# Fitting a helical minibinder to an oxidoreductase

How do you grip a surface where aromatic rings, small residues and charges lie side by side? On this oxidoreductase from Actinomycetota, a binder had to cover nonpolar patches while giving the polar groups around them suitable partners.

The target sequence: MADEDGVPTLIEWAGGPPAITRLINAFYDRVERDDLLSPFFPGGVSREHREHVSAWWVEVFGGPPDYTERHGGYDAMLAHHRGLAITGEHRLRFATTMSQAADDADLPADPEFRAAIMGYAEWGTRLAVQNSQPGT

The starting minibinder, 67 residues with two helices joined by a loop: MSVEEEFERLKRFAEEFKRDFKELIEELRSYGVPPRYLIKQLRNFYKFMMRGFERLLERLEELIERQ

This is the structural model for those sequences.
């Protein structure tokens, strides 16, 4: 439900943690088939990785703090990107793929919700680029 | 990890918070997120980052207690 200000958290609007699980699985299913992105995940994207990324977005979207409590939090997320050499082309493909995954997962089609999802996707992919460069 | 290294990590966290907060505002605004929802997202992001900060402080306390 909405908190005290009557505005739902993004996680509430999405339909709770199961909706994010659907989104992240749809996202990584597409990543596994994408010739540009799949080399980041030799052998595919593991169930554990999908669970960790789902927990991250659940928490960032206002849900339970499982990523911080169990997976190392913000610091761990940044560290996981070191040395990957993610380019601007990769960033754009990840963001586009997230938009497509939202459709695959039947997330709310409300324009305000989709704007927030895309803003977060652009934000997250920019962080990944910044933290993946040599010397970071 | 030394206590000194952990203090340096805290300083880096402050710079990361500043960067991430500014960029989140920019991205959400550029996609047209209405002000009411933008404020909600910023408040949630602040809480998320403060949990990360508290985790760093807890690590520092543990290191001090072991010395």

All structures and binding changes here were computed from modelled interfaces, and none was measured.

## R66E

R66E kept predicted affinity about level with the starting design. Neither arginine nor glutamate at this spot near the binder's C-terminus touched the target consistently, which probably explains the tolerated charge reversal. The mutation was not kept.

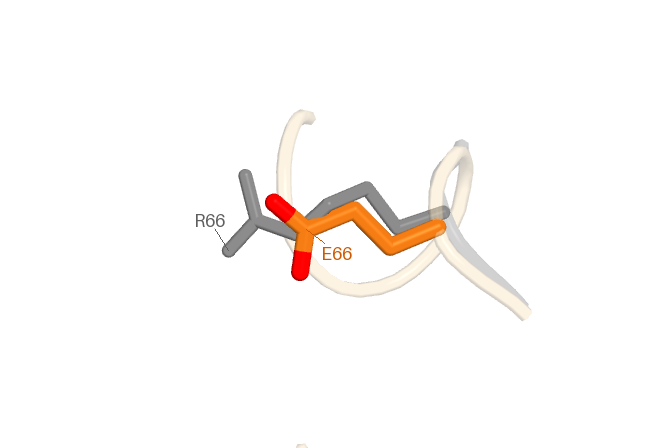
R66E, with no target residue near enough to draw; close-ups show old side chains in gray, new ones in orange and target residues in blue. Each close-up shows one of several predicted models, with close polar atoms joined by dashes; the discussion ignores those that don't recur across predictions.

## E23M/M49L/R51M

For E23M/M49L/R51M, the computed verdict was strongly unfavorable. Binder E23 had hydrogen-bonded to target Q130, M49 had rested against Y74, and R51 had formed a salt bridge with E59. Methionine could reproduce neither polar interaction, but without a reliable model of the complex, the blame could not be divided.

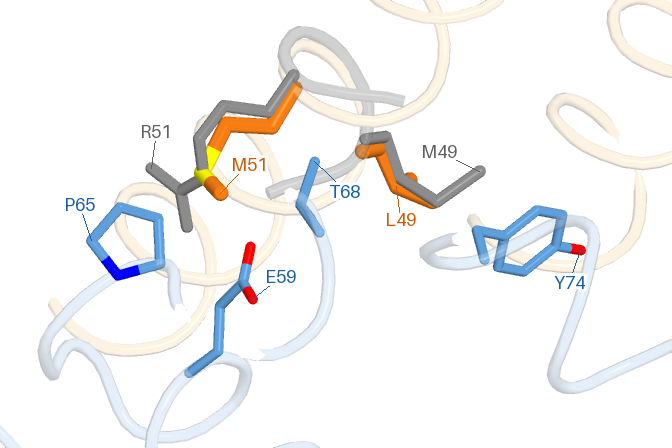
R51M and M49L overlaid on the earlier pose, near target E59, P65, T68 and Y74.

## L24I/P34Q/F48R

After L24I/P34Q/F48R, the binder was predicted to hold on far more loosely, with no dependable pose. Binder L24 had touched target Y120 and W123, P34 had met E112, and F48 had nestled among W56, E59, V60 and Y74. Putting a charge into that largely nonpolar patch is a plausible culprit, though it was not tested alone.

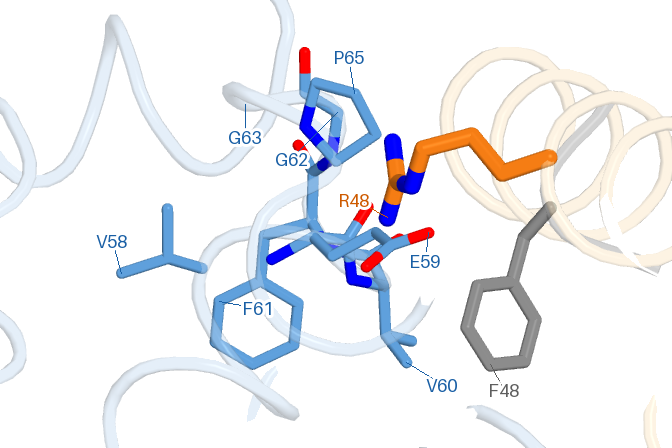
F48R overlaid on the earlier pose, near target E59, V60 and F61.

## Y31L/V33E/R59A

The Y31L/V33E/R59A candidate's predicted affinity fell sharply, and its placement was uncertain. Binder Y31 had covered target A115, M118 and G119 and hydrogen-bonded to E122, while V33 had sat against A115 and A116. Losing the hydroxyl and setting a carboxylate beside alanines could both have hurt. Binder R59 had no stable contact to lose.

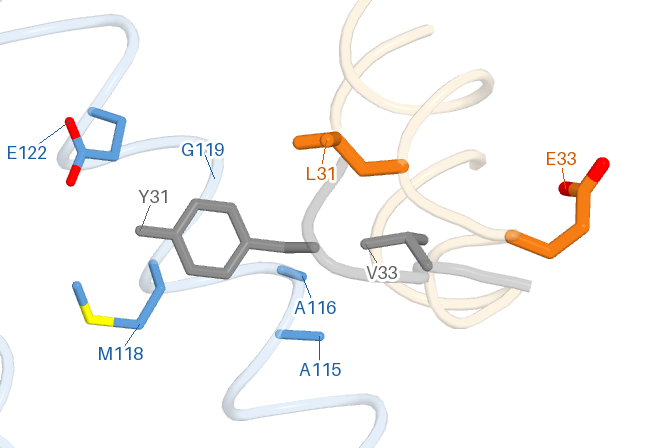
Y31L and V33E overlaid on the earlier pose, near target A115, A116, M118 and E122.

## F13R

With F13R, predicted affinity was neither gained nor lost. In the binder's first helix, a ring against target Y74 gave way to an arginine that paired with D75 but approached the positive R82. Binder F17 picked up contact with Y74 as M49 lost it. The trades apparently cancelled, and the starting design remained the best so far.

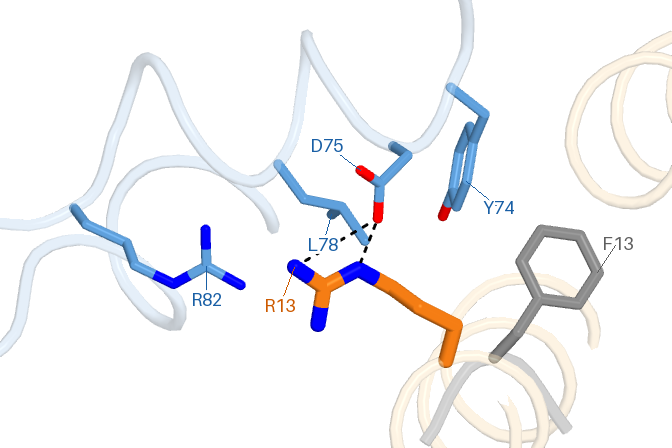
F13R beside target Y74, D75, L78 and R82.

## R55W

R55W lowered predicted affinity relative to the starting design. This arginine in the binder's second helix had lain against target loop residue G72. A rigid indole may fit there less easily than a flexible chain, although no trustworthy pose emerged to show it.

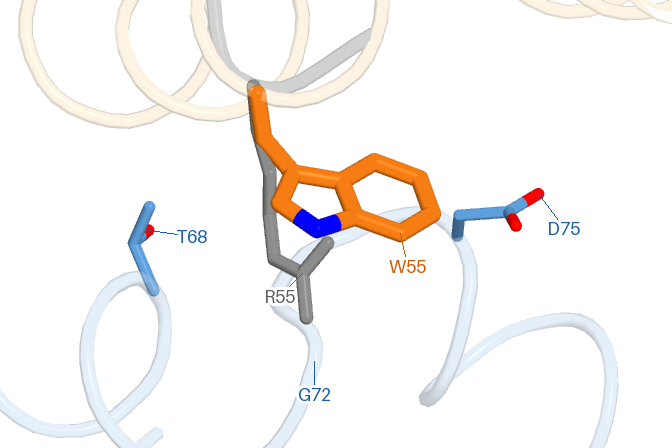
R55W overlaid on the earlier pose, near target T68, G72 and D75.

## Y37D

The modelled verdict on Y37D was heavily unfavorable, and the complex could not be placed reliably. Binder Y37 had touched target V7, W13 and E112. Aspartate offered little nonpolar surface and would bring a negative charge toward E112, two likely reasons for the drop.

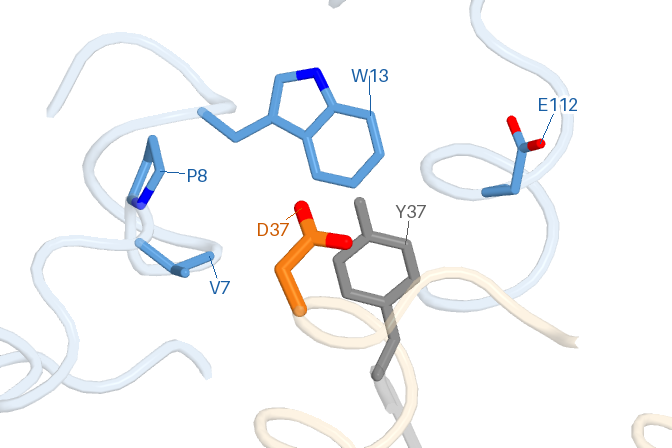
Y37D with target V7, P8, W13 and E112.

## F13I/E27D/R51K

After F13I/E27D/R51K, the predicted grip was looser and the pose unresolved. Binder F13 had touched target Y74, while E27 and R51 had formed salt bridges with R126 and E59, respectively. Both charges survived on shorter side chains, so reach may have mattered, but the three effects could not be separated.

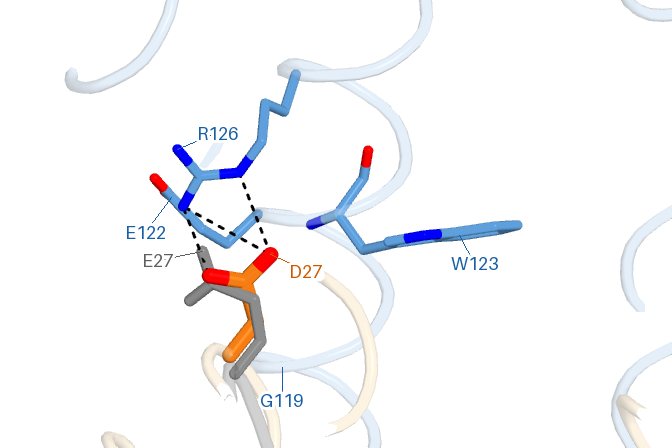
E27D with target G119, E122, W123 and R126.

## R51M

The R51M candidate's computed affinity decreased. Besides pairing with target E59, binder R51 had lain along P65 and T68. No convincing pose resulted, but this single mutation suggested that a long nonpolar chain could not replace the charged guanidinium group.

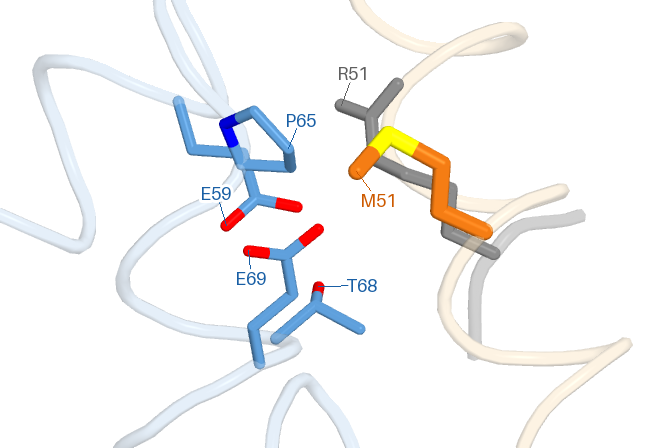
R51M overlaid on the earlier pose, near target E59, P65, T68 and E69.

## L28M

L28M brought a large gain in predicted affinity. Methionine, in the binder's first helix, touched the same target residues as leucine had: A116, G119 and Y120. Elsewhere, binder E23 gained contact with target R126 and E16 lost contact with L78.

The contacts alone do not explain so large a gain. Perhaps the unbranched, flexible chain settled better over the small alanine and glycine. This became the best design so far, and later candidates carried M28.

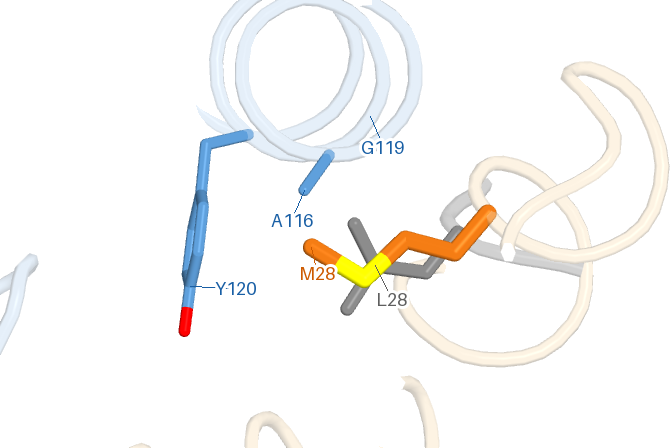
L28M against target A116, G119 and Y120.

## R19L/Y31L/N44Y

Against the M28 design, R19L/Y31L/N44Y greatly lowered predicted affinity. Binder position 19 exchanged a hydrogen bond to target Q130 for contact with R82. L31 still touched M118 but lost tyrosine's contact with A115 and hydrogen bond to E122. Y44 reached target D3, T9 and G62, where asparagine had only grazed the surface, yet the new contacts apparently could not offset the losses.

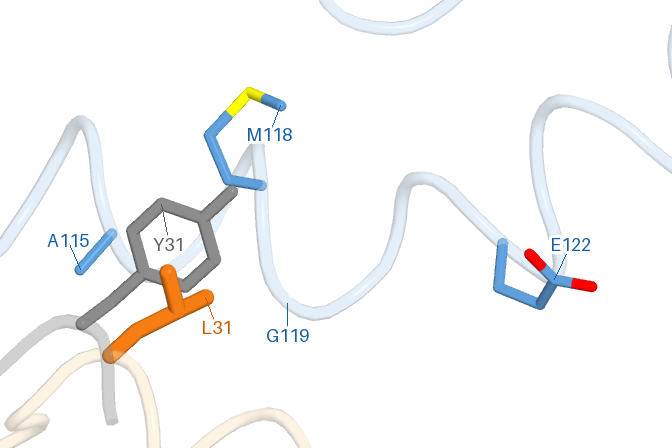
Y31L with target A115, M118, G119 and E122.

## R51F

For R51F, the predicted verdict was strongly unfavorable, with no credible bound arrangement. Binder R51 had been touching target P65 and pairing with E59. Like methionine, phenylalanine could not form that salt bridge, strengthening the inference that this position needed a positive charge.

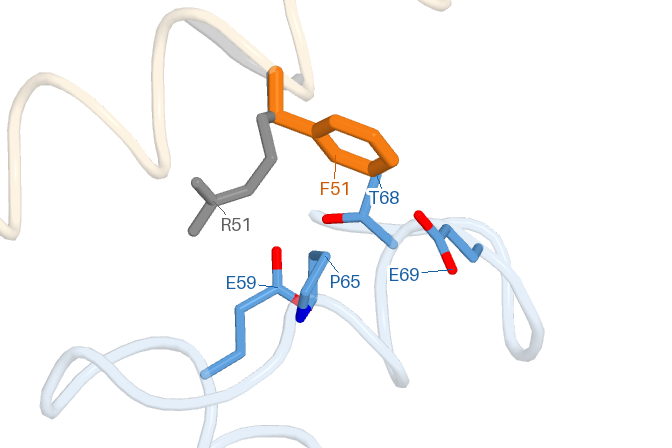
R51F overlaid on the earlier pose, near target E59, P65, T68 and E69.

## R9H

After R9H, the binder was expected to hold on more loosely than the best design so far. Histidine still hydrogen-bonded to target D75 but, being mostly neutral, gave up arginine's salt bridge. Binder D20 also lost its hydrogen bond to W123, and E23 its salt bridge with R126, so the cost may have been spread along the first helix.

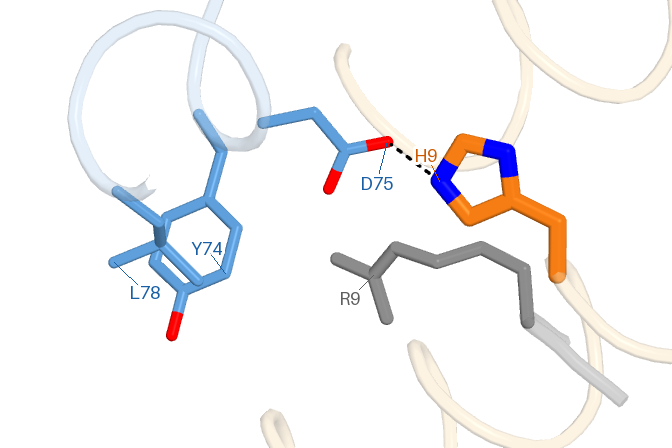
R9H near target Y74, D75 and L78.

## E27R/Y31K/R51H

The E27R/Y31K/R51H candidate's predicted affinity decreased steeply, leaving no reliable pose. The mutations removed the binder side chains that had paired with target R126, E122 and E59, respectively. Arginine at 27 might have suited the nearby E122 but would also face the positive R126. No single cause was isolated.

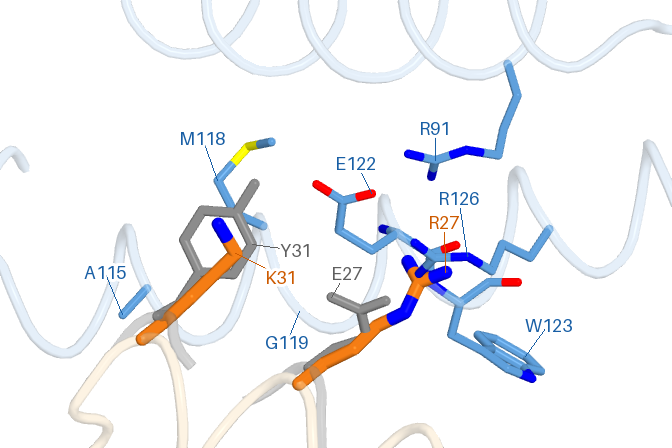
Y31K and E27R overlaid on the earlier pose, near target M118, E122 and R126.

## P34S/Y37V/Q41N

As a result of P34S/Y37V/Q41N, the binder gained predicted affinity. In its loop, S34 hydrogen-bonded to target E112, which proline had merely touched. V37 gave up target V7 but kept W13 and met E112, while N41 retained glutamine's hydrogen bond to Y120 and lost contact with L10.

Alongside Y37D, this suggested that position 37 could shrink if it stayed nonpolar. The credit belonged to the set, and all three mutations were carried forward.

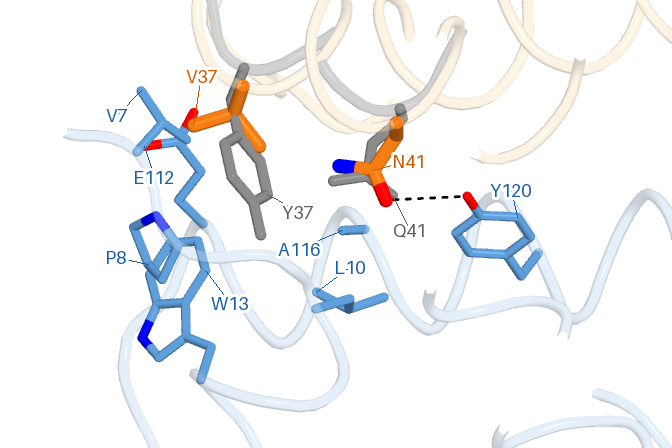
Y37V and Q41N among target V7, L10, W13, E112 and Y120.

## E16D/D20Q/L56H

Compared with that updated design, E16D/D20Q/L56H raised predicted affinity. Binder D16 hydrogen-bonded to target Y74, which glutamate had only brushed. The longer Q20 let go of Y74, kept a hydrogen bond to W123 and reached Q130 and L127. H56 added a hydrogen bond to D75 that leucine could not make.

Binder R9 lost its salt bridge with D75, and R19 its hydrogen bond to Q130. The rearranged polar network apparently outweighed those losses, and the three mutations were kept together.

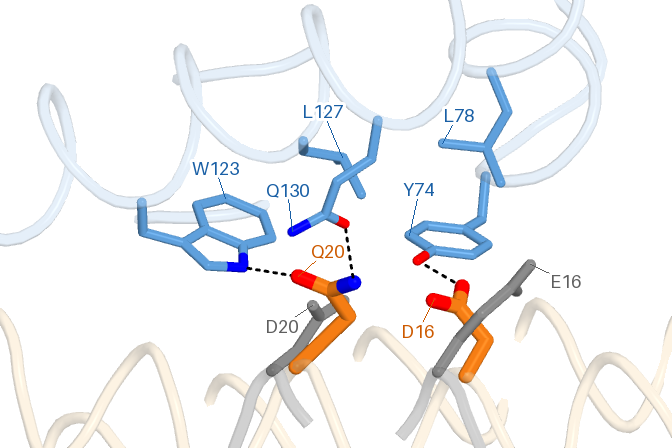
D20Q and E16D with target Y74, L78, W123, L127 and Q130.

## What this target wants

The best design overall carried E16D/D20Q/L28M/P34S/Y37V/Q41N/L56H. It had a confidently modelled interface and was predicted to bind far better than the start.

Its sequence: MSVEEEFERLKRFAEDFKRQFKELIEEMRSYGVSPRVLIKNLRNFYKFMMRGFERHLERLEELIERQ

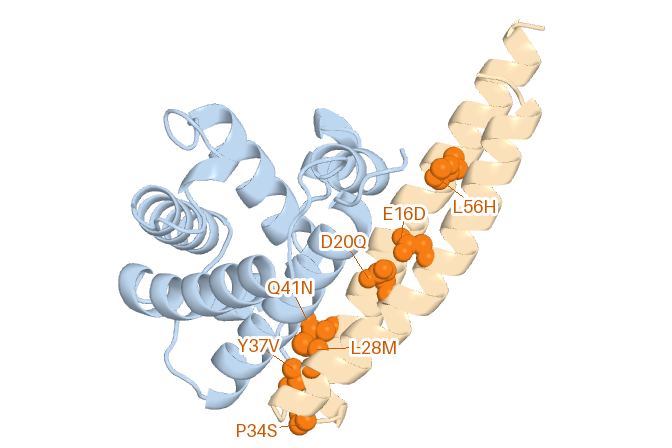
The final complex, with the target pale blue, the binder pale orange and side chains changed from the start as orange spheres.

The predictions favored methionine at binder position 28, over target A116, G119 and Y120, and arginine at 51, beside E59. Both preferences rested on single mutations. Nonpolar contact also came from binder L24, V33, V37 and F48, with Y31 supplying both a ring and a hydroxyl for target E122.

Around these, the models favored well-placed polar partners, though the evidence came from combined mutations: binder D16 for target Y74, Q20 for W123 and Q130, E27 for R126, S34 for E112, N41 for Y120 and H56 for D75.

The predictions argued against aspartate at binder position 37, nonpolar replacements at 51, tryptophan at 55 and histidine at 9 while arginine there paired with D75. More tentatively, they favored keeping charges away from 33 and 48, and leaving Y31 in place.